# Designing a minibinder for a peptidase M15A domain protein

The target is a peptidase M15A C-terminal domain-containing protein.

Target sequence: MPHKISQHFHRIEFACNCGCGFDTVDVDTLAILEAARTHFGRPVVVNSGCRCPEYTAKVGGAPNSQHTLGRAADIRVQGVEPDEVYDWLAANFPATSLGRYQTFTHVDTRTHGPARW

Starting binder: SIKRLEREVFRRLRRKFGNKVGSVRLSFFSPNPIAVTLEASSKDGNIPEMIVDEAFDLIDLLRQ

Backbone model:
């Protein structure tokens, strides 16, 4: 049964893709995703949210990845280019760390930084 | 200075990751963390995030 954790998101959308049940997305990260949803007015798809250490290793992820802390999400906004999502987030959330990818935008709320790539 | 730190961080990142590190820029971000901007050769995959994580470890090490 889907558990809604914010206006537009359910907890399951952040669950580790390996099926282990790790789904504890950080509240600050969730708030940023809600802001993007409201601004663009289009569905936000979470390609990867929480990622447990074992699954992170399996997919070649960084061992200290913010996904292992539930602080990161890799997102797409339907009908919006990844660079546009990145640029809007960079301008509106200057303390948030962002990764620019061709098919998605990485967002994280790491406690030091920000990092931009 | 932050520019000296930037140069040493870049040098060490290039030693570890080679040409996957295009450039690194460090800047002050109030209240006193250092922001990291990375230009990496790979646009997909986990390598850019790994380089960023190493950059922060180096900043902590070299500022001691």
């Amino acid at each position: 049964m889907p558990h809604k954790i914010s206006q537009h998101f359910h907890r399951i959308e952040f669950a580790c893709n390996c099926g282990c049940g790790f789904d504890t997305v950080d509240v600050d990260t969730l708030a940023i995703l809600e802001a993007a949803r409201t601004h663009f007015g289009r569905p936000v798809v979470v390609n990867s949210g929480c990622r447990c250490p074992e699954y992170t290793a399996k997919v070649g992820g960084a061992p200290n990845s913010q996904h292992t802390l539930g602080r990161a999400a890799d997102i797409r906004v339907q009908g919006v280019e990844p660079d546009e999502v990145y640029d809007w987030l960079a301008a509106n959330f200057p303390a948030t760390s962002l990764g620019r990818y061709q098919t998605f935008t990485h967002v994280d709320t790491r406690t030091h930084g920000p990092a931009r790539w | 200075s932050i520019k000296r730190l930037e140069r040493e961080v870049f040098r060490r990142l290039r030693r570890k990751f080679g040409n996957k590190v295009g450039s690194v820029r460090l800047s002050f971000f109030s209240p006193n963390p250092i922001a990291v901007t990375l230009e990496a050769s790979s646009k997909d995959g986990n390598i850019p995030e790994m380089i960023v994580d190493e950059a922060f470890d180096l900043i902590d090490l070299l500022r001691q």

Nothing here is measured in the laboratory: all structures and binding effects are computed predictions.

## The second helix and the strands

The starting binder is the first template, meaning the best design so far, against which each new one is judged. Phe56→Leu alters a ring in the binder's second helix that rests on target His112, Gly113 and Ala115. Predicted binding is reduced. Leucine touches target Arg110 and His112 instead, while binder Leu38 and Val52 lose packing contacts. The smaller side chain probably covers this patch less well.

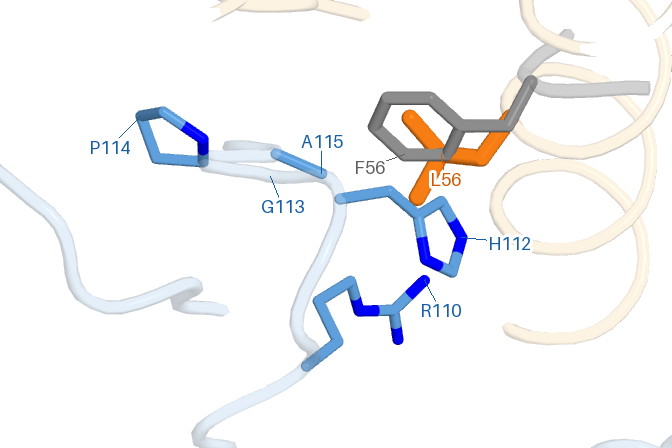
Phe56→Leu beside target Arg110, His112 and Ala115, with the old side chain gray, the new one orange and target residues blue. These views use one predicted model apiece and draw its polar contacts as dashes; the text follows the consensus of the predictions, so the two can differ.

Phe29→His + Glu49→Gln changes two sites. Phe29, in the first strand, lies against target Pro94, Ala95 and Pro114; Glu49, in the second helix, contacts target Ala62, Ser65 and Trp117 and hydrogen-bonds to the serine. The modelled interaction gets much weaker, and no reliable binding arrangement emerges. Either the more polar ring or the lost charge could be responsible.

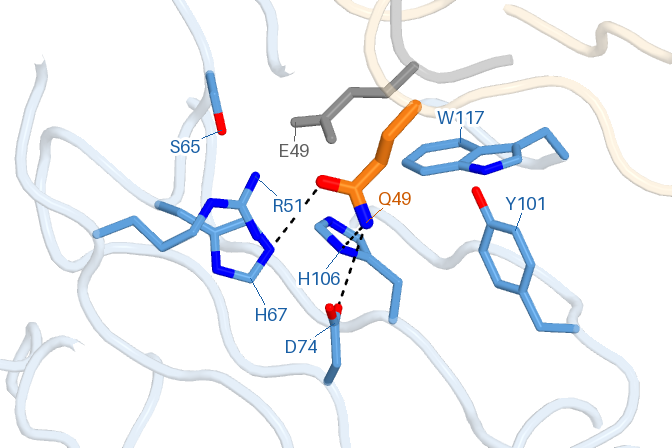
Glu49→Gln among target Ser65, His67, His106 and Trp117.

Val36→Trp falls in the second strand, where valine makes backbone-to-backbone hydrogen bonds with target Pro114 and Arg116. This design is inferior by the score. Tryptophan only grazes target Gly113 and Pro114, and the backbone bonds disappear, despite new contacts elsewhere with target Tyr101 and Ala62. Its bulk may prevent the strands from pairing.

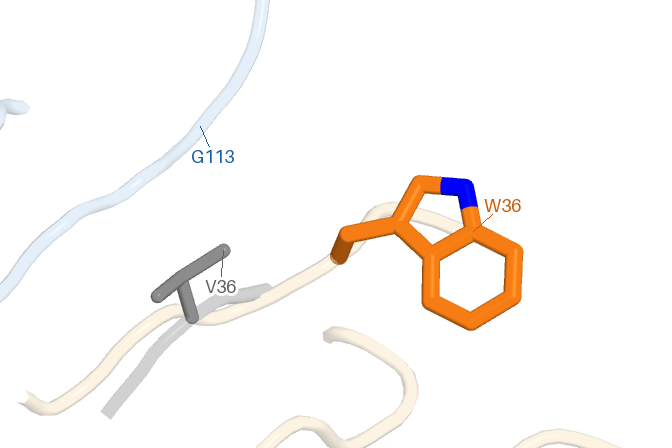
Val36→Trp near target Gly113, with the old binder laid onto the new pose.

In Thr37→Glu + Gly45→Glu, the strand threonine only brushes target Arg116, and the loop glycine bonds through its backbone to target Tyr101. Predicted binding is improved, and both swaps enter the template. Glu37 still only brushes the arginine, and Glu45 has no consistent partner in this model. The contacts do not explain the gain, and neither swap can be credited alone.

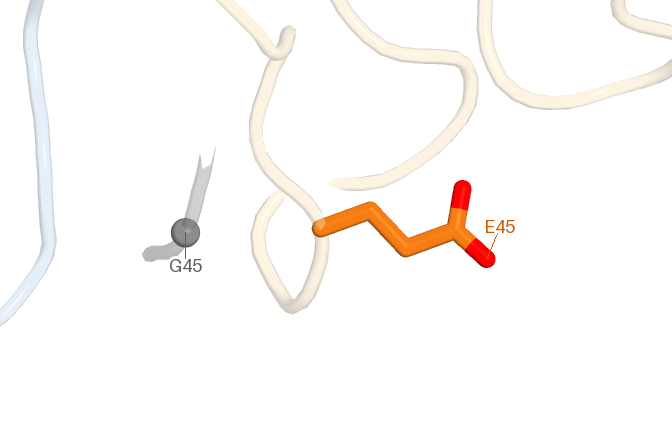
Gly45→Glu, with the old binder laid onto the new pose and no target residue near enough to draw.

## Positions 38, 49 and 53

Leu38→Phe + Asp53→Leu replaces a strand residue whose backbone pairs with target Arg116 and a helix residue that forms a salt bridge with target Arg110. The result is expected to be a far weaker binder. The model finds no dependable placement for it. Leucine cannot make the salt bridge and phenylalanine may crowd the strand, but the two effects cannot be separated.

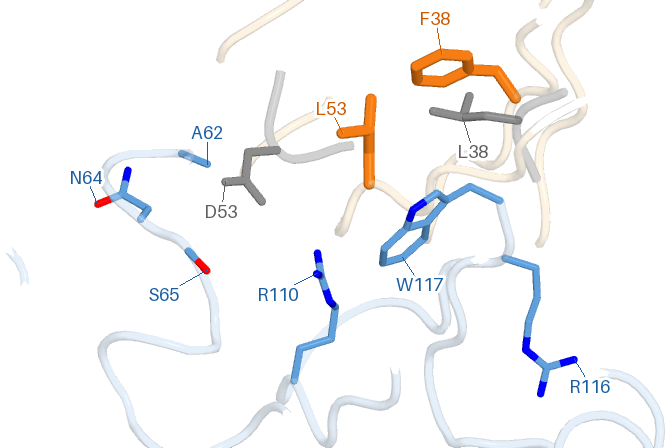
Leu38→Phe + Asp53→Leu near target Arg110, Arg116 and Trp117, with the variant laid onto the earlier design's pose.

Glu49→Lys reverses a charge. In the current template, the glutamate hydrogen-bonds to target Ser65 and the Gln66 backbone, and forms a salt bridge with target Arg110 while lying close to the like-charged Asp108. Predicted binding is sharply reduced. Lysine reaches other target residues, bonding to His67, His106 and Asp74 and leaning on Trp117, but it also approaches the positive Arg51. These new partners apparently cannot make up for the old ones.

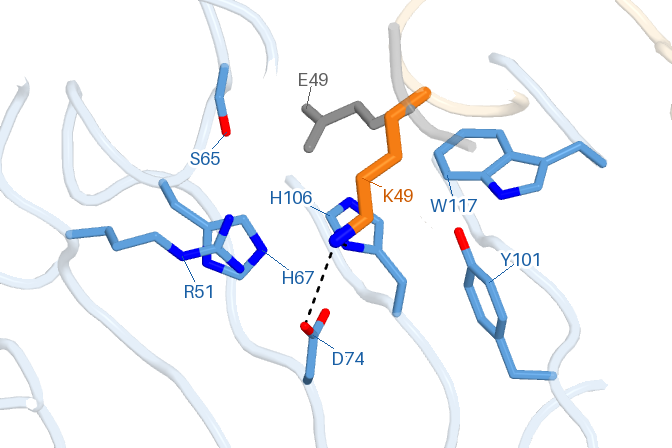
Glu49→Lys among target Arg51, His67, Asp74, His106 and Trp117.

Glu49→Leu puts a hydrocarbon in place of the same glutamate, the partner of target Ser65, Gln66 and Arg110. By the score, it is far inferior. No trustworthy complex is predicted, which suggests that nonpolar bulk cannot stand in for the carboxylate's bonds.

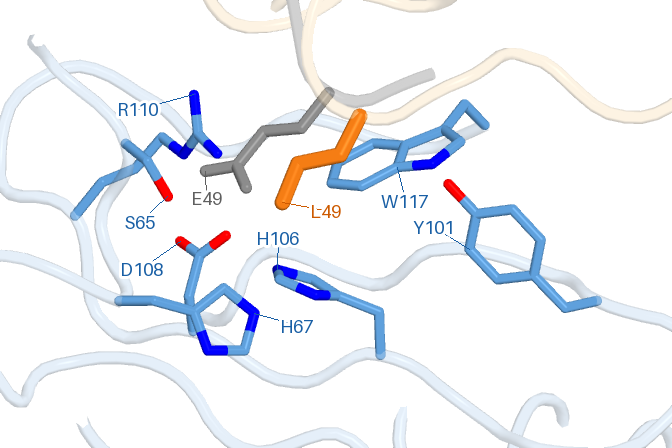
Glu49→Leu near target Ser65, Asp108, Arg110 and Trp117.

Glu49→Asp + Asp53→Trp changes both acids that pair with target Arg110. Again the modelled interaction gets much weaker. Asp49 keeps a salt bridge to the arginine but loses the bonds to target Ser65 and Gln66, while Trp53 gives up its bridge and lies on target Asn64. The shorter reach at 49, the missing charge at 53, or both may be to blame.

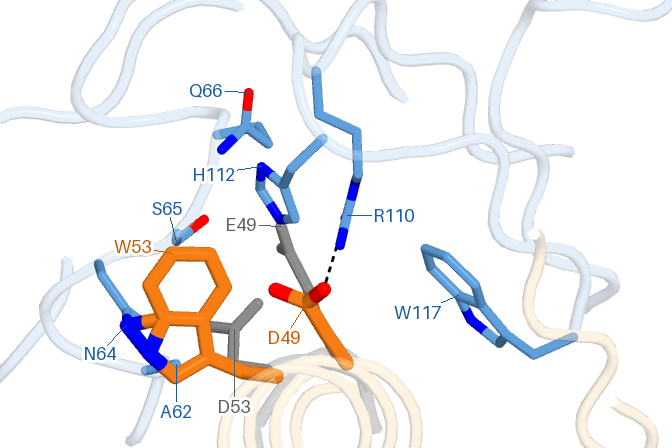
Glu49→Asp + Asp53→Trp near target Asn64, Ser65, Gln66 and Arg110.

Leu38→Glu returns to the strand position that pairs with the backbone of target Arg116. Predicted binding is greatly reduced. That backbone bond survives, and binder Asn32 even gains one to target Gly113, so the contacts offer no clear explanation. A charge may be costly so near target Trp117, which the leucine touches in the starting model.

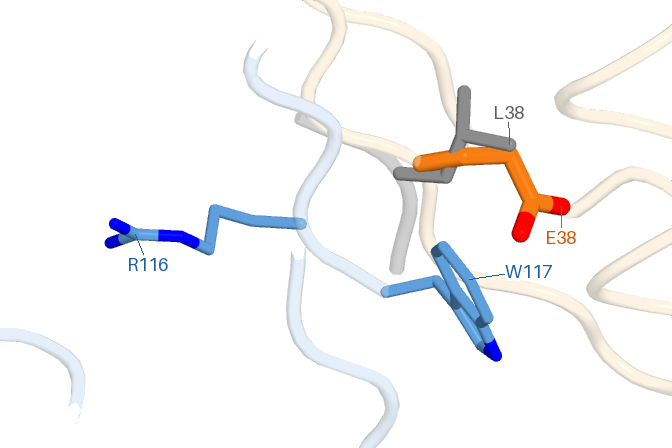
Leu38→Glu beside target Arg116 and Trp117.

## The loop and the edges of the interface

Lys43→Gln removes a charge from a loop residue that has only marginal contact with target Gln102. This is expected to be a stronger binder, and it becomes the template. Glutamine has no lasting target contact, but binder Asn32 gains hydrogen bonds to the backbone of target Thr111 and Gly113, and binder Met50 now rests on target Gly61. Any benefit is presumably indirect.

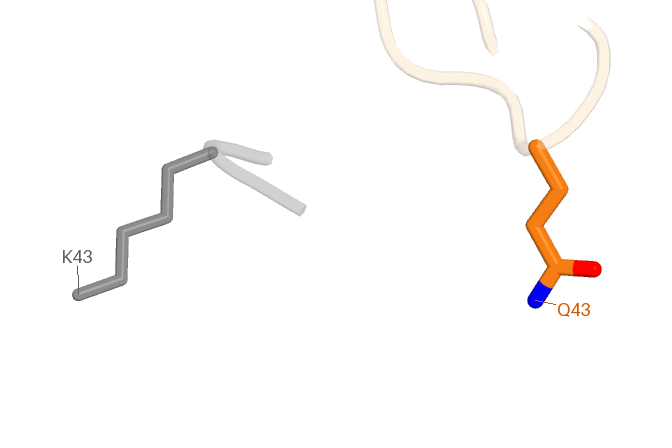
Lys43→Gln, with the old binder laid onto the new pose and no target residue within drawing range.

Ile34→Lys changes a second-strand residue that just skims target Gly113. The modelled interaction gets weaker. Lysine finds no stable partner and the binder shifts: its Val36 gains a backbone bond to target His112, its Ala35 moves from target Pro114 to His112, and its Asn32 loses both bonds. The β-branched isoleucine may help hold the strand in register.

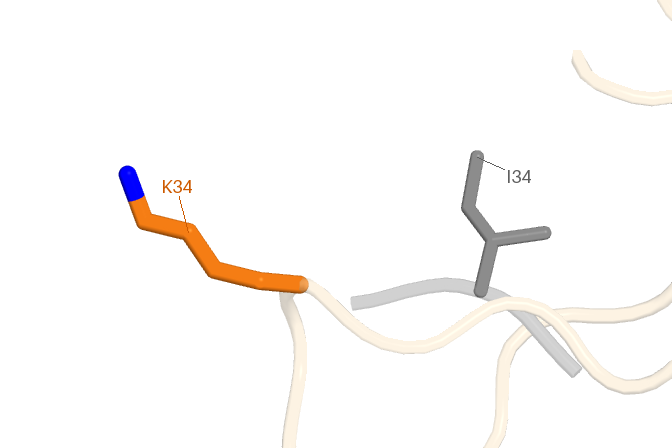
Ile34→Lys, with the old binder laid onto the new pose and no target residue close enough to show.

Phe29→Tyr + Met50→Lys modifies the ring on target Pro94, Ala95 and Pro114, and the helix methionine on target Gly61 and Ala62. The design is inferior by the score. Tyrosine hydrogen-bonds to the Pro94 backbone and retains the other packing, but lysine hardly reaches the target, and binder Leu38 leaves target Trp117. Lost nonpolar contact may outweigh the new bond, though neither swap is tested alone.

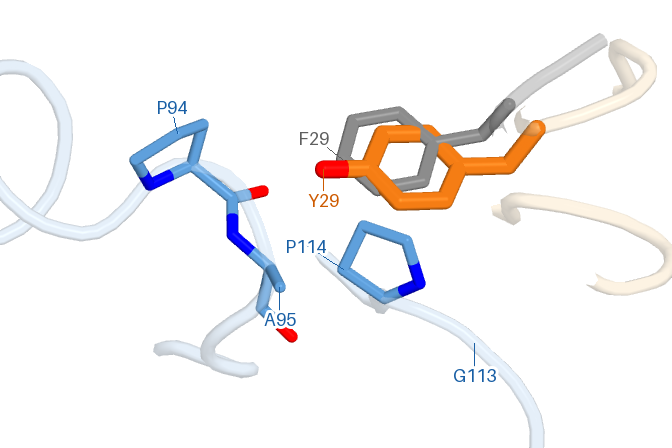
Phe29→Tyr beside target Pro94, Ala95 and Pro114.

Pro33→Arg replaces a second-strand proline that has no persistent contact with the target. Predicted binding is greatly improved, and the swap is carried into the template. Arg33 hydrogen-bonds to the backbone of target Gly113, while binder Asn32 releases its bonds to that residue and Thr111. Arginine's long reach and hydrogen-bond donors plausibly suit an exposed carbonyl, and removing proline may also ease the strand's geometry.

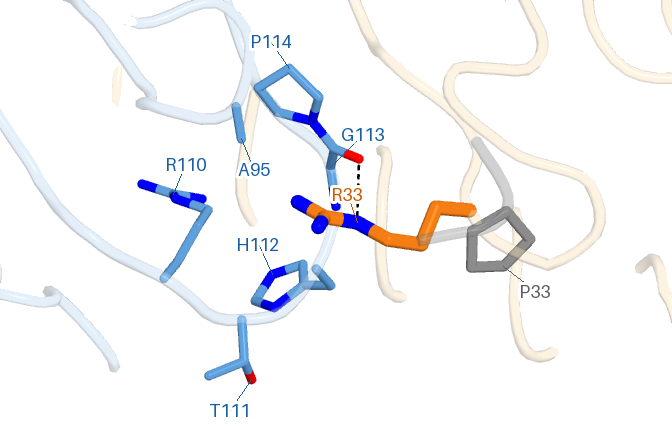
Pro33→Arg near target Thr111, His112, Gly113 and Pro114.

## Around target Trp117 and Pro114

Leu38→Val + Pro48→Glu changes two residues that lie against target Trp117, one in the strand and one in the helix. Predicted binding is essentially unchanged, so the template stays. Val38 keeps the backbone bond to target Arg116 but no longer touches the tryptophan, whereas Glu48 does. Binder Glu45 trades its bond to target Tyr101 for a salt bridge with Arg51, near the like-charged Asp74. The gains and losses may simply cancel.

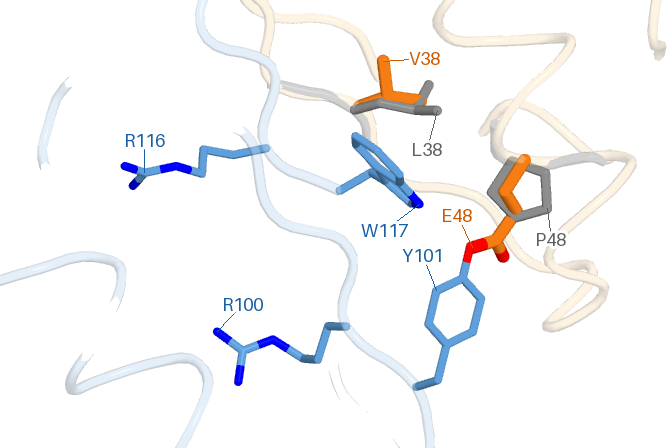
Leu38→Val + Pro48→Glu near target Tyr101, Arg116 and Trp117.

Glu49→Trp puts a large ring where the template's glutamate contacts target Ala62, Ser65 and Trp117. The expected result is a much weaker binder. Tryptophan touches all three and adds target Asn64, but the hydrogen bond to Ser65 is gone, and binder Asn46 and Met50 lose contacts along target Val59 to Gly61. As with the other replacements here, glutamate's combination of reach and negative charge seems to be what is missing.

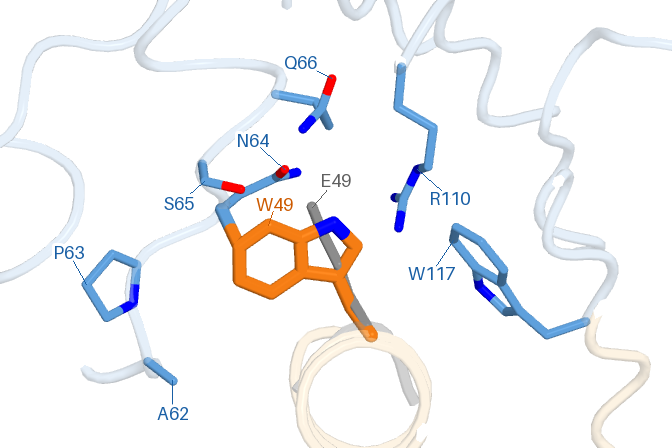
Glu49→Trp among target Ala62, Asn64, Ser65 and Trp117.

Ala35→Pro alters a small second-strand residue resting on target Pro114. The modelled interaction gets far weaker. Proline keeps that contact, but binder Phe29 comes away from target Pro94, Ala95 and Pro114. Proline's constrained backbone and lack of an amide hydrogen probably distort the sheet that positions this ring.

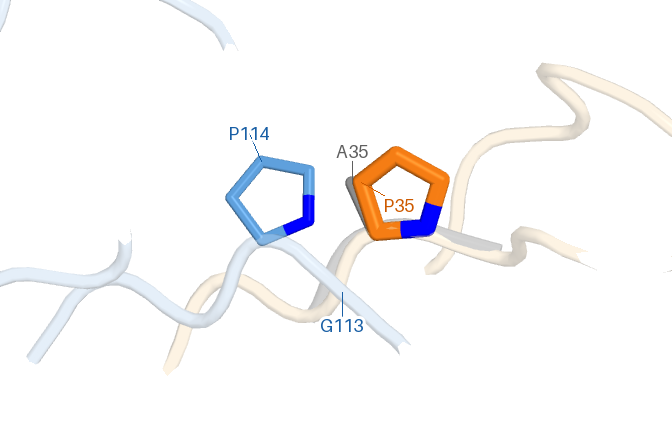
Ala35→Pro beside target Gly113 and Pro114.

## What the predictions favor

The best design carries Pro33→Arg + Thr37→Glu + Lys43→Gln + Gly45→Glu. It is far superior to the start by the score, and its interface is predicted with confidence.

Final binder: SIKRLEREVFRRLRRKFGNKVGSVRLSFFSPNRIAVELEASSQDENIPEMIVDEAFDLIDLLRQ

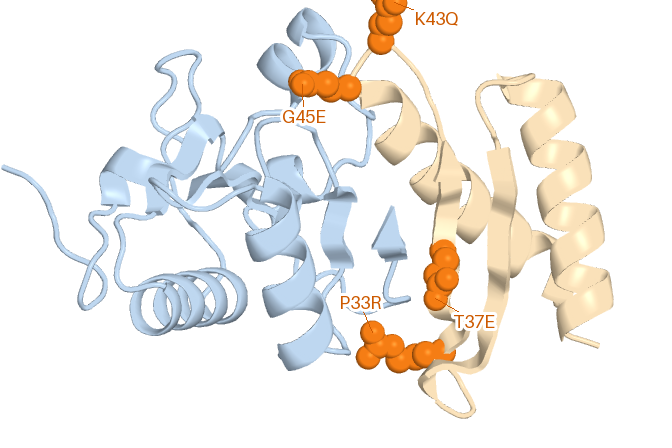
The final complex, with the target pale blue, the binder pale orange and side chains that differ from the start as orange spheres.

The predictions favor a binder strand paired with the backbone of target Pro114 and Arg116 through positions 36 and 38. Valine suits 36, and a modest nonpolar side chain suits 38. Alongside them, the models prefer alanine at 35, isoleucine at 34, and arginine at 33 to reach target Gly113. Phenylalanine at 56 covers target His112, Gly113 and Ala115. Another at 29 covers target Pro94, Ala95 and Pro114, although it is only changed in paired swaps.

In the helix, the clearest preference is glutamate at 49, bonded to target Ser65. Asp53 against target Arg110 and Met50 on target Gly61 and Ala62 also look worth keeping, again on evidence from paired swaps. The neighboring Asn46 bonds to the backbone of target Val59 and Gly60, and the binder's loop does well with Gln43 and with Glu45, which in the final model lies on target Tyr101 and Phe104.

The predictions argue against lysine at 34, proline at 35, tryptophan at 36, glutamate at 38, leucine at 56, and every replacement tried for Glu49.